Engineer: The target is the non-heme bromoperoxidase BpoC from Bacteroidota, possibly just one domain of it: MKAITKFTITGVLCAALFSTMANSCRNDNDFPTDQEAIVVNHNNAKTKFINVKGTDFAYRSWGKEWGTPLVLLPGTGGSMDDWDPAVTDGLAKQYQLIIFDNKGVASSKGNTPSTVQAMANDAIDFIKAMNLGKVNIMGFSMGGFVAQRIVLTEPALINKIILVDSGPKGAIGLANLPNIIAGSAGLSPEQSYLKFGFTDSQVSISAGKASYARVHLRTIDRDLALSDATSAAQFTAVLAWAQPDPEALNEIKNIKKPVLIVHGDKDLPISVQNAYNMKQNLENATLLEFADSGHAAFYQNYEAFLGKAVAFLAK

The starting design is a 64-residue minibinder: MRYKLGFISGEIASSLEELEDIIKENEEDIQTIFEVEVLDENGEPRKAIIVILKNGDIYLYKEE

Here is the predicted structure of the unmutated complex.
């Protein structure tokens, strides 16, 4: 007797249903109007392309046009559509915000690599091709793994770092991710989003439903779905990162740039203990811990997050 | 029955023999194989083998 149970990555780690094929082709006649400047935001920022060593990367940029740019690094399964507008538009009020699809993800061309270091090398190449100079970076989950490798590889490129619901190599809890995903079998996309990103409290569930609704507001020029090959490669990279590494916390001592660590105390795949361990071992770190918050702590608590993030980046 | 919720789906193998059959049947399509420790419902560590296919399918076997 053989038991077969299906499981799927959740909307917080990935948002394949956010990548549903909307029939939104960009129409130049929709932007701008002749009477008012269109405020560029998360939902209407044009998808642009830049050639990076022979490979076209998709990106969107809005917000301030001067100062140190802020580049966002997505989590597993994330495309440009999957950022919560409450966070991205909040950051764009103060910064030039840049979101992009990693190599081989969604609208970016090429093949997705199966290691975090290779993803970091691709992100470095993208940032250099954009000719941005020194940048701030914010990494969510897997994007926080990528952020750590970027700054260890090319510290001169980086000003400040925000790590959101992430962890060092060998992150406590991360090796259990396949078991957690298996426990989500049969859930709707919204149910998976809530389970991974939020807690069982009424306040957290209400915030999660609002976040899920905001992520679906973009109707024109939506991003493409992730390929199966990309999903396999990203999951391989994440599980390799999860393998025990007795030197991991010593290695992050070499990160000399200022770091803001943001973490939910109920984070399901990445224990909040990882935030404490990173705080203890990073040379220059500040910790923002959110009570009653899961893997999407910064979406649930976006006002408090934005206040802290803006203050941190301004110093 | 396969469920696809999001862009990754998978199956739990009930025995090591079942997992070995899955590996043999999918040999050309294997992305990677991991050996990990997961927690059971009592919080105790258990060995698990994870097979990731190039198409994003994941097979999990938890040691009994």
């Amino acid at each position: 007797m053989k038991a077969i149970t299906k499981f799927t990555i959740t909307g917080v780690l990935c948002a394949a249903l956010f990548s549903t094929m909307a029939n939104s082709c960009r129409n130049d006649n929709d932007f701008p109007t002749d009477q008012e400047a269109i405020v560029v935001n998360h939902n209407n920022a044009k998808t642009k392309f830049i050639n990076v060593k022979g490979t076209d990367f998709a990106y969107r940029s809005w917000g301030k046009e001067w100062g140190t740019p802020l580049v966002l690094l997505p989590g597993t399964g994330g495309s440009m559509d999957d950022w919560d507008p409450a966070v991205t538009d909040g950051l764009a009020k103060q910064y030039q915000l840049i979101i992009f699809d990693n190599k081989g993800v969604a609208s970016s061309k090429g093949n997705t690599p199966s290691t975090v270091q290779a993803m970091a090398n691709d992100a470095i190449d993208f940032i250099k091709a954009m000719n941005l100079g020194k940048v701030n970076i914010m990494g969510f989950s897997m994007g926080g793994f990528v952020a750590q490798r970027i700054v260890l590889t090319e510290p001169a490129l980086i000003n400040k770092i925000i790590l959101v619901d992430s962890g060092p190599k060998g992150a406590i809890g991360l090796a259990n991710l396949p078991n957690i995903i298996a426990g989500s079998a049969g859930l709707s996309p919204e149910q998976s989003y809530l389970k991974f990103g939020f807690t069982d409290s009424q306040v957290s569930i209400s915030a999660g439903k609002a976040s899920y609704a905001r992520v679906h507001l973009r109707t024109i020029d939506r991003d493409l779905a992730l390929s199966d090959a990309t999903s396999a490669a990203q999951f391989t990279a994440v599980l390799a990162w999860a393998q025990p590494d007795p030197e991991a916390l010593n290695e992050i001592k070499n990160i000399k740039k200022p770091v803001l660590i943001v973490h939910g105390d109920k984070d399901l795949p990445i224990s909040v203990q990882n935030a404490y361990n990173m705080k203890q071992n990073l040379e220059n770190a500040t910790l923002l811990e959110f009570a009653d918050s899961g893997h999407a702590a910064f979406y649930q608590n976006y006002e408090a997050f934005l206040g802290k993030a803006v203050a941190f980046l301004a110093k | 029955m396969r469920y696809k919720l999001g862009f990754i789906s998978g199956e739990i193998a009930s025995s090591l023999e079942e997992l070995e059959d899955i590996i043999k049947e999918n040999e050309e399509d294997i992305q990677t194989i991991f050996e990990v420790e997961v927690l059971d419902e009592n919080g105790e560590p258990r060995k698990a083998i994870i097979v990731i296919l190039k198409n994003g399918d994941i097979y999990l076997y938890k040691e009994e």

How does it sit?

Analyst: Every structure and outcome here is a computed prediction, not a measurement. The binder's second strand pairs with the target's N-terminal stretch. Binder Ile8, Phe34, Ile50, Ile52 and Ile58 cover a helical surface including target Pro178, Phe235, Thr236 and Leu239, while binder Lys62 hydrogen-bonds to target Asn179.

Engineer: What happens with phenylalanine in place of Ile8 and aspartate in place of Glu11, in the binder's second strand?

Analyst: Predicted binding is about the same, so the start remains the running best. The pose shifts, and Phe8 keeps target Ser231 and Phe235 while trading Ile9 for Ile181. Asp11 loses target Ile4 and Lys6, and binder Leu60 gains target Asn179.

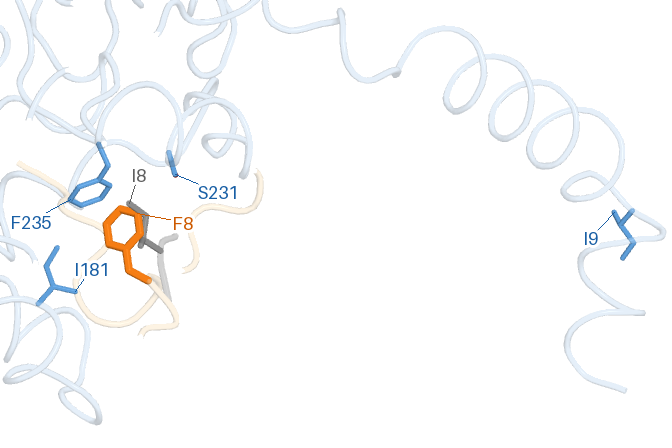
Phenylalanine (new, orange) in place of Ile8 (old, gray), with target Ile9, Ile181, Ser231 and Phe235 (blue). Here and below, any dashes link polar atoms that lie close in one sampled model; some don't hold up in repeat predictions, and the text doesn't count them.

Engineer: And phenylalanine in place of Val38, in the third strand?

Analyst: The modelled interface holds level, and Val38 stays. Either side chain rests against target Asn176 and Asn179. As the pose moves, binder Gln31 gains a hydrogen bond to target Thr236, but binder Ile50 and Ile52 lose some packing.

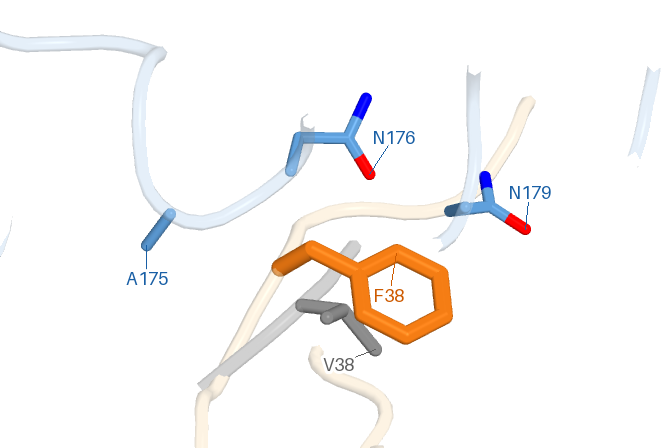
Phenylalanine in place of Val38, with target Ala175, Asn176 and Asn179.

Engineer: What about isoleucine in place of Glu37 with alanine in place of Val38?

Analyst: This candidate is predicted to bind worse and is dropped. Glu37 only grazes target Ala175, and alanine may be too short for the asparagines Val38 reaches. Without a reliable pose, though, the cause is uncertain.

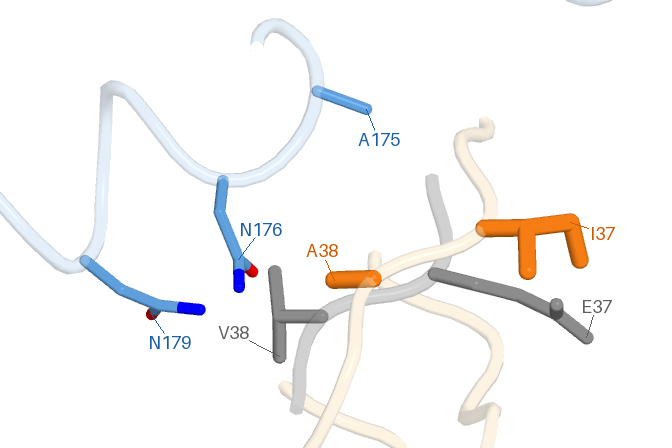
Alanine in place of Val38 and isoleucine in place of Glu37, with target Ala175, Asn176 and Asn179.

Engineer: Histidine in place of Asp21, in the binder's first helix?

Analyst: Predicted binding hardly changes, so Asp21 stays. Neither residue makes lasting contact with the target.

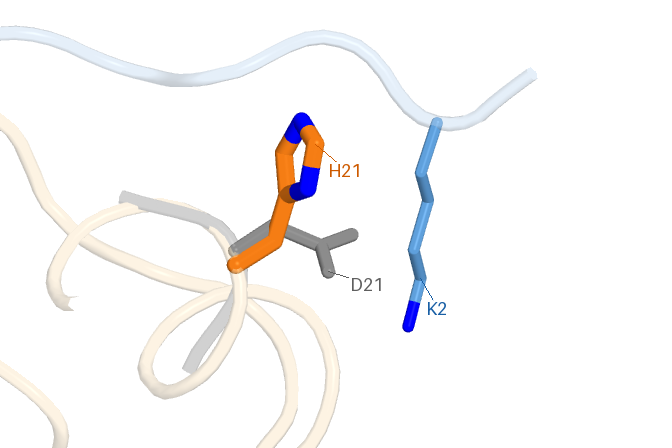
Histidine in place of Asp21, with target Lys2.

Engineer: Arginine in place of Met1, plus leucine in place of Glu11?

Analyst: The modelled interface is comparable, and neither is kept. Position 1, at the binder's tip, has no stable partner either way. Leu11 retains target Lys6 but loses Ile4.

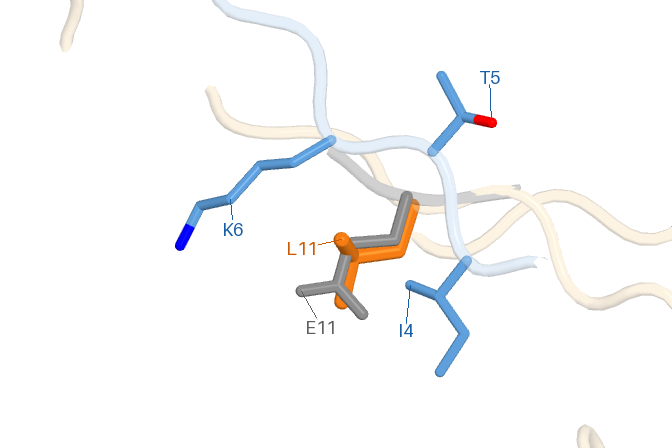
Leucine in place of Glu11, with target Ile4, Thr5 and Lys6.

Engineer: And aspartate in place of Glu11 alone?

Analyst: Predicted binding is similar, leaving the start as the running best. Asp11 adds packing against target Thr5 and a hydrogen bond to the backbone of target Lys6. This position seems tolerant, and extra contacts need not bring a gain.

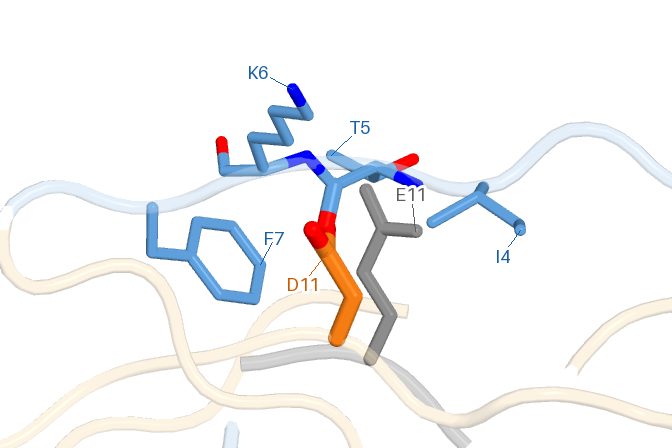
Aspartate in place of Glu11, with target Ile4, Thr5, Lys6 and Phe7.

Engineer: Leucine in place of Val36, in the third strand?

Analyst: This is predicted to boost binding greatly, and the candidate becomes the running best. Val36 only brushes target Ala175 and Gln243, whereas Leu36 lies against target Pro178. The longer nonpolar side chain probably closes a gap to the proline ring.

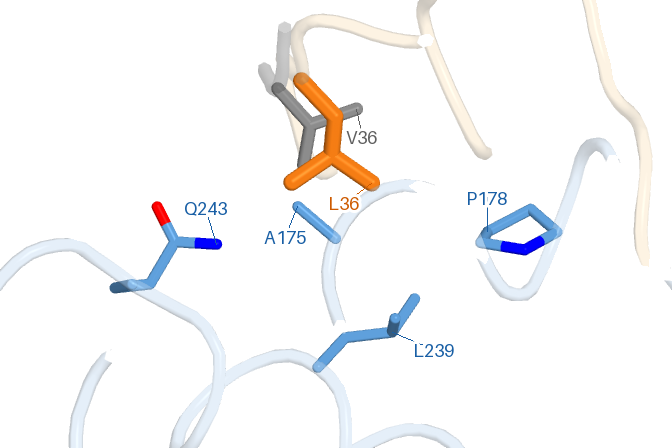
Leucine in place of Val36, with target Ala175, Pro178, Leu239 and Gln243.

Engineer: On that design, phenylalanine in place of Ile8 and histidine in place of Leu53?

Analyst: Predicted binding stays level, so neither carries forward. Phe8 keeps target Ser231 and Phe235 but loses Ile181, while fourth-strand position 53 skims target Ala232 either way. The pose shifts, moving binder Leu36 from target Pro178 to Ala175 and Gln243.

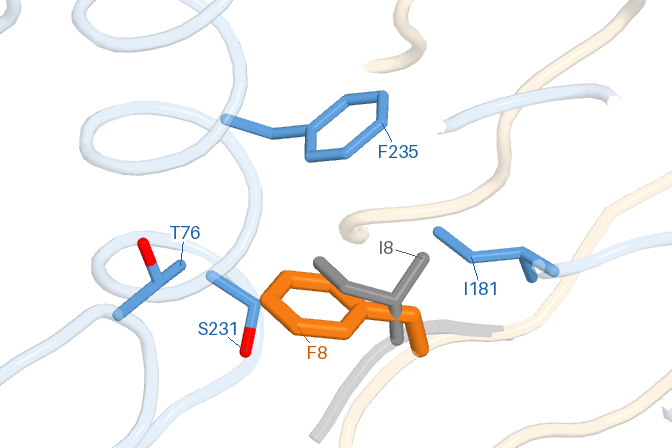
Phenylalanine in place of Ile8, with target Thr76, Ile181, Ser231 and Phe235.

Engineer: Asparagine in place of Leu5, with glutamate in place of Gly56?

Analyst: The candidate is predicted to bind far worse and is discarded. First-strand Leu5 meets target Ile181, Ser192 and Phe196, a largely nonpolar patch that may suit asparagine poorly. Fifth-strand Gly56 lies near target Asp228 and Ala232, where glutamate could bring repulsion or crowding. No dependable pose emerges, and either substitution could be responsible.

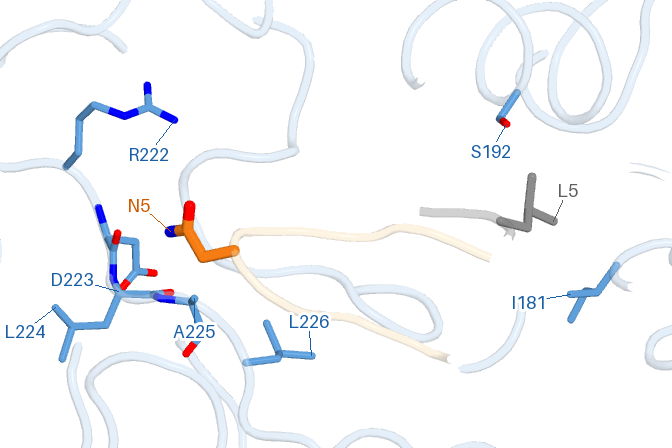
Asparagine in place of Leu5, overlaid on the earlier design's pose, with target Ile181, Ser192 and Arg222 through Leu226.

Engineer: Aspartate in place of Glu37 and glutamine in place of Leu60?

Analyst: The modelled interface deteriorates sharply, so the running best stands. Position 37 still grazes target Ala175. Fifth-strand Leu60 lightly touches target Pro178, Asn179 and Ala182, while Gln60 hydrogen-bonds to Asn179. Despite some new packing elsewhere, binder Ile12, Leu36 and Val38 lose target Ala182, Pro178 and Asn176 respectively, which may outweigh the gains.

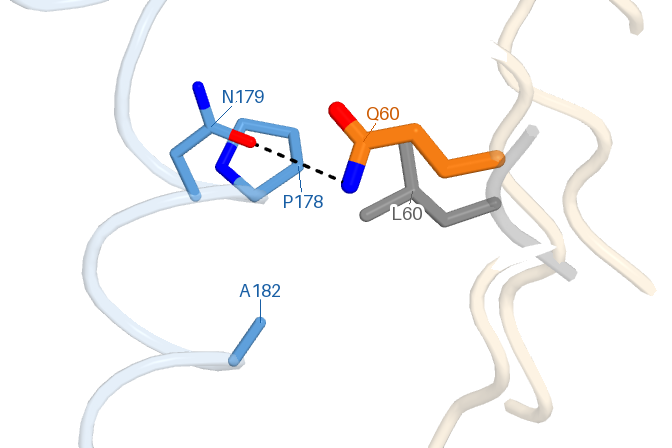
Glutamine in place of Leu60, with target Pro178, Asn179 and Ala182.

Engineer: Glycine in place of Lys4 in the first strand, and valine in place of Ile50 in the fourth?

Analyst: Expected binding is much the same, and neither is retained. Lys4 skims the target around Ile181 and Ser192; in a shifted pose, Gly4 makes a backbone hydrogen bond with target Gly77. The shorter Val50 keeps target Pro178 but loses Leu239, and binder Tyr3 and Leu5 also shed contacts. The effects may cancel.

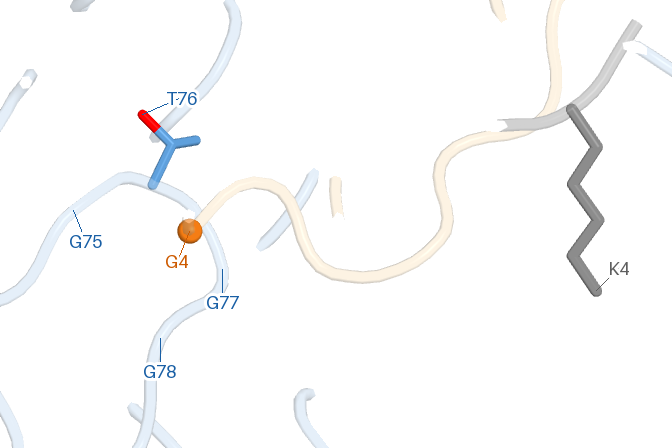
Glycine in place of Lys4, with the old binder overlaid on the new pose and target Gly75 through Gly78.

Engineer: Valine in place of Ile58, in the fifth strand?

Analyst: It is predicted to diminish binding severely, so Ile58 stays. Both residues meet target Phe235, but binder Leu36 loses target Pro178 and binder Val38 loses target Asn176. In this design, the shorter side chain may unsettle packing farther across the sheet.

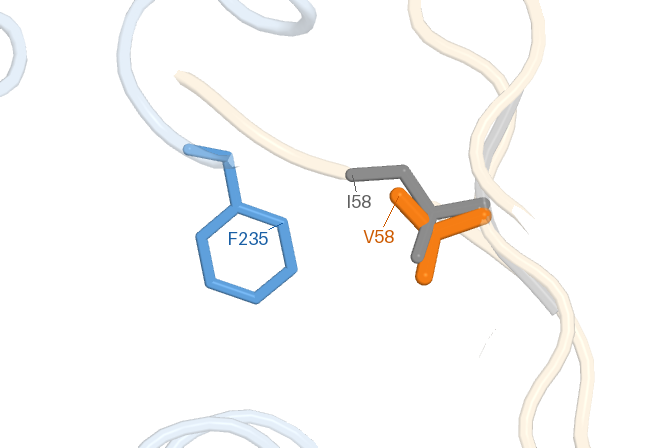
Valine in place of Ile58, with target Phe235.

Engineer: Isoleucine in place of Gly10, with alanine in place of Thr32?

Analyst: The modelled interface improves, and both join the running best. Second-strand Gly10 has no consistent contact by now, whereas Ile10 reaches target Pro178 and Ile181. Third-strand Ala32 touches target Thr236 more lightly than threonine does. Binder Leu39 gains target Asn176, while binder Tyr3 and Ile12 lose contacts. Added nonpolar packing is a plausible cause, but neither substitution is isolated.

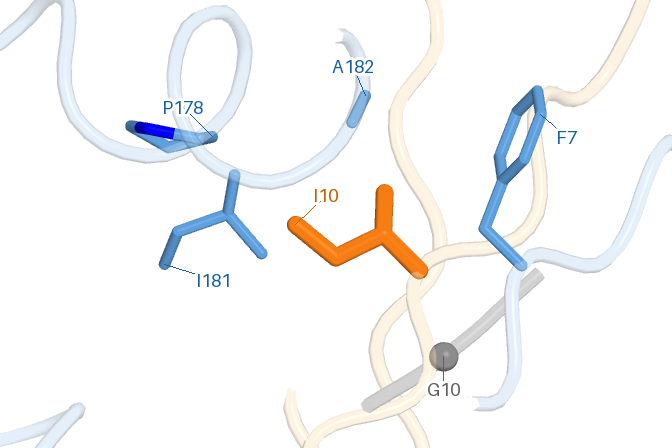
Isoleucine in place of Gly10, with target Phe7, Pro178, Ile181 and Ala182.

Engineer: Histidine in place of Tyr3, together with valine in place of Ile58?

Analyst: This candidate is predicted to bind better and becomes the running best. The pose shifts, but first-strand position 3 has no regular partner either way, and Val58 still meets target Phe235. These contacts don't explain the gain. Given its earlier result, valine's effect seems to depend on the surrounding sequence.

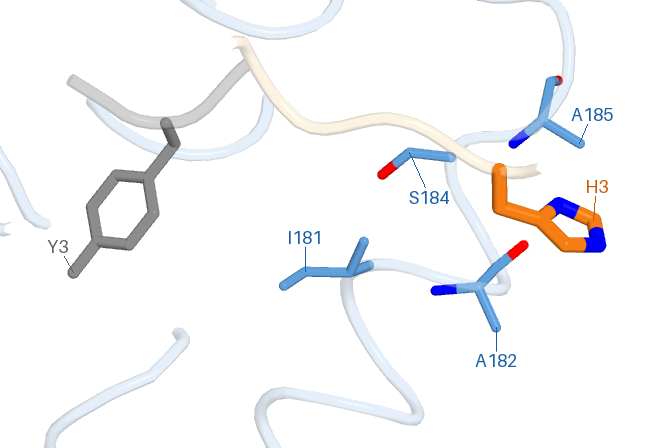
Histidine in place of Tyr3, with the old binder overlaid on the new pose and target Ile181, Ala182, Ser184 and Ala185.

Engineer: Tyrosine in place of His3, and serine in place of Ile52?

Analyst: The modelled interface deteriorates greatly, and both are dropped. Position 3 remains unengaged. Fourth-strand Ile52 covers target Ala232, Phe235 and Thr236, whereas Ser52 only hydrogen-bonds to Thr236. The pose moves, taking binder Ala32 off target Thr236 and binder Leu36 off target Pro178. Lost nonpolar packing is a likely cause, though tyrosine may contribute.

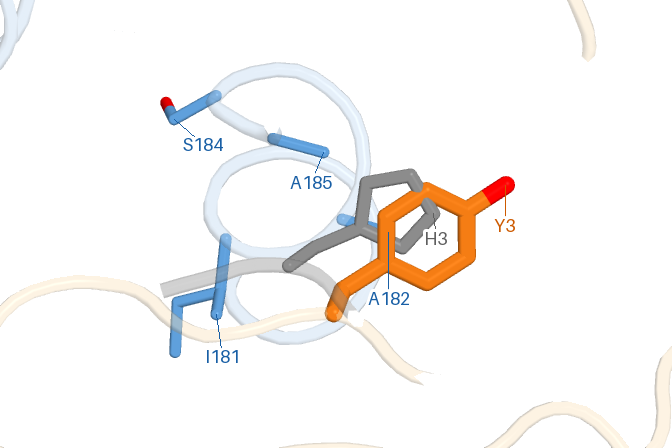
Tyrosine in place of His3, with target Ile181, Ala182, Ser184 and Ala185.

Engineer: Which design is best overall?

Analyst: The one carrying His3, Ile10, Ala32, Leu36 and Val58, which has a confidently modelled interface and is predicted to bind far better than the start: MRHKLGFISIEIASSLEELEDIIKENEEDIQAIFELEVLDENGEPRKAIIVILKNGDVYLYKEE

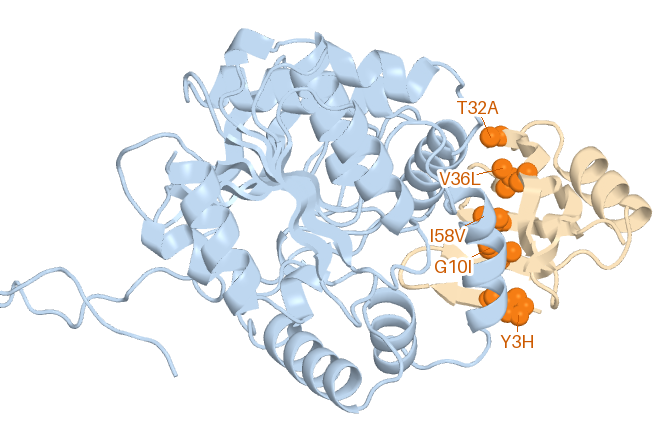
The final complex, with the target pale blue, the binder pale orange and side chains that differ from the start as orange spheres.

Engineer: What does this target want from a binder?

Analyst: The predictions favor a nonpolar sheet face against its helices. Binder Ile10, Leu36 and Ile50 surround target Pro178, with the clearest evidence for leucine at 36. Binder Ile8, Ile10, Ile52 and Val58 gather around target Phe235, binder Phe34 covers target Thr236 and Leu239, and binder Leu5 meets target Phe196. At the polar edge, binder Lys62 and the backbone of Leu39 hydrogen-bond to target Asn179.

Phenylalanine at binder position 8 or 38 brings no predicted gain, and shortening position 58 is risky in some sequences. The predictions also argue against polar side chains at 5, 52 and 60, even where a hydrogen bond forms, although each of those comes paired with another substitution.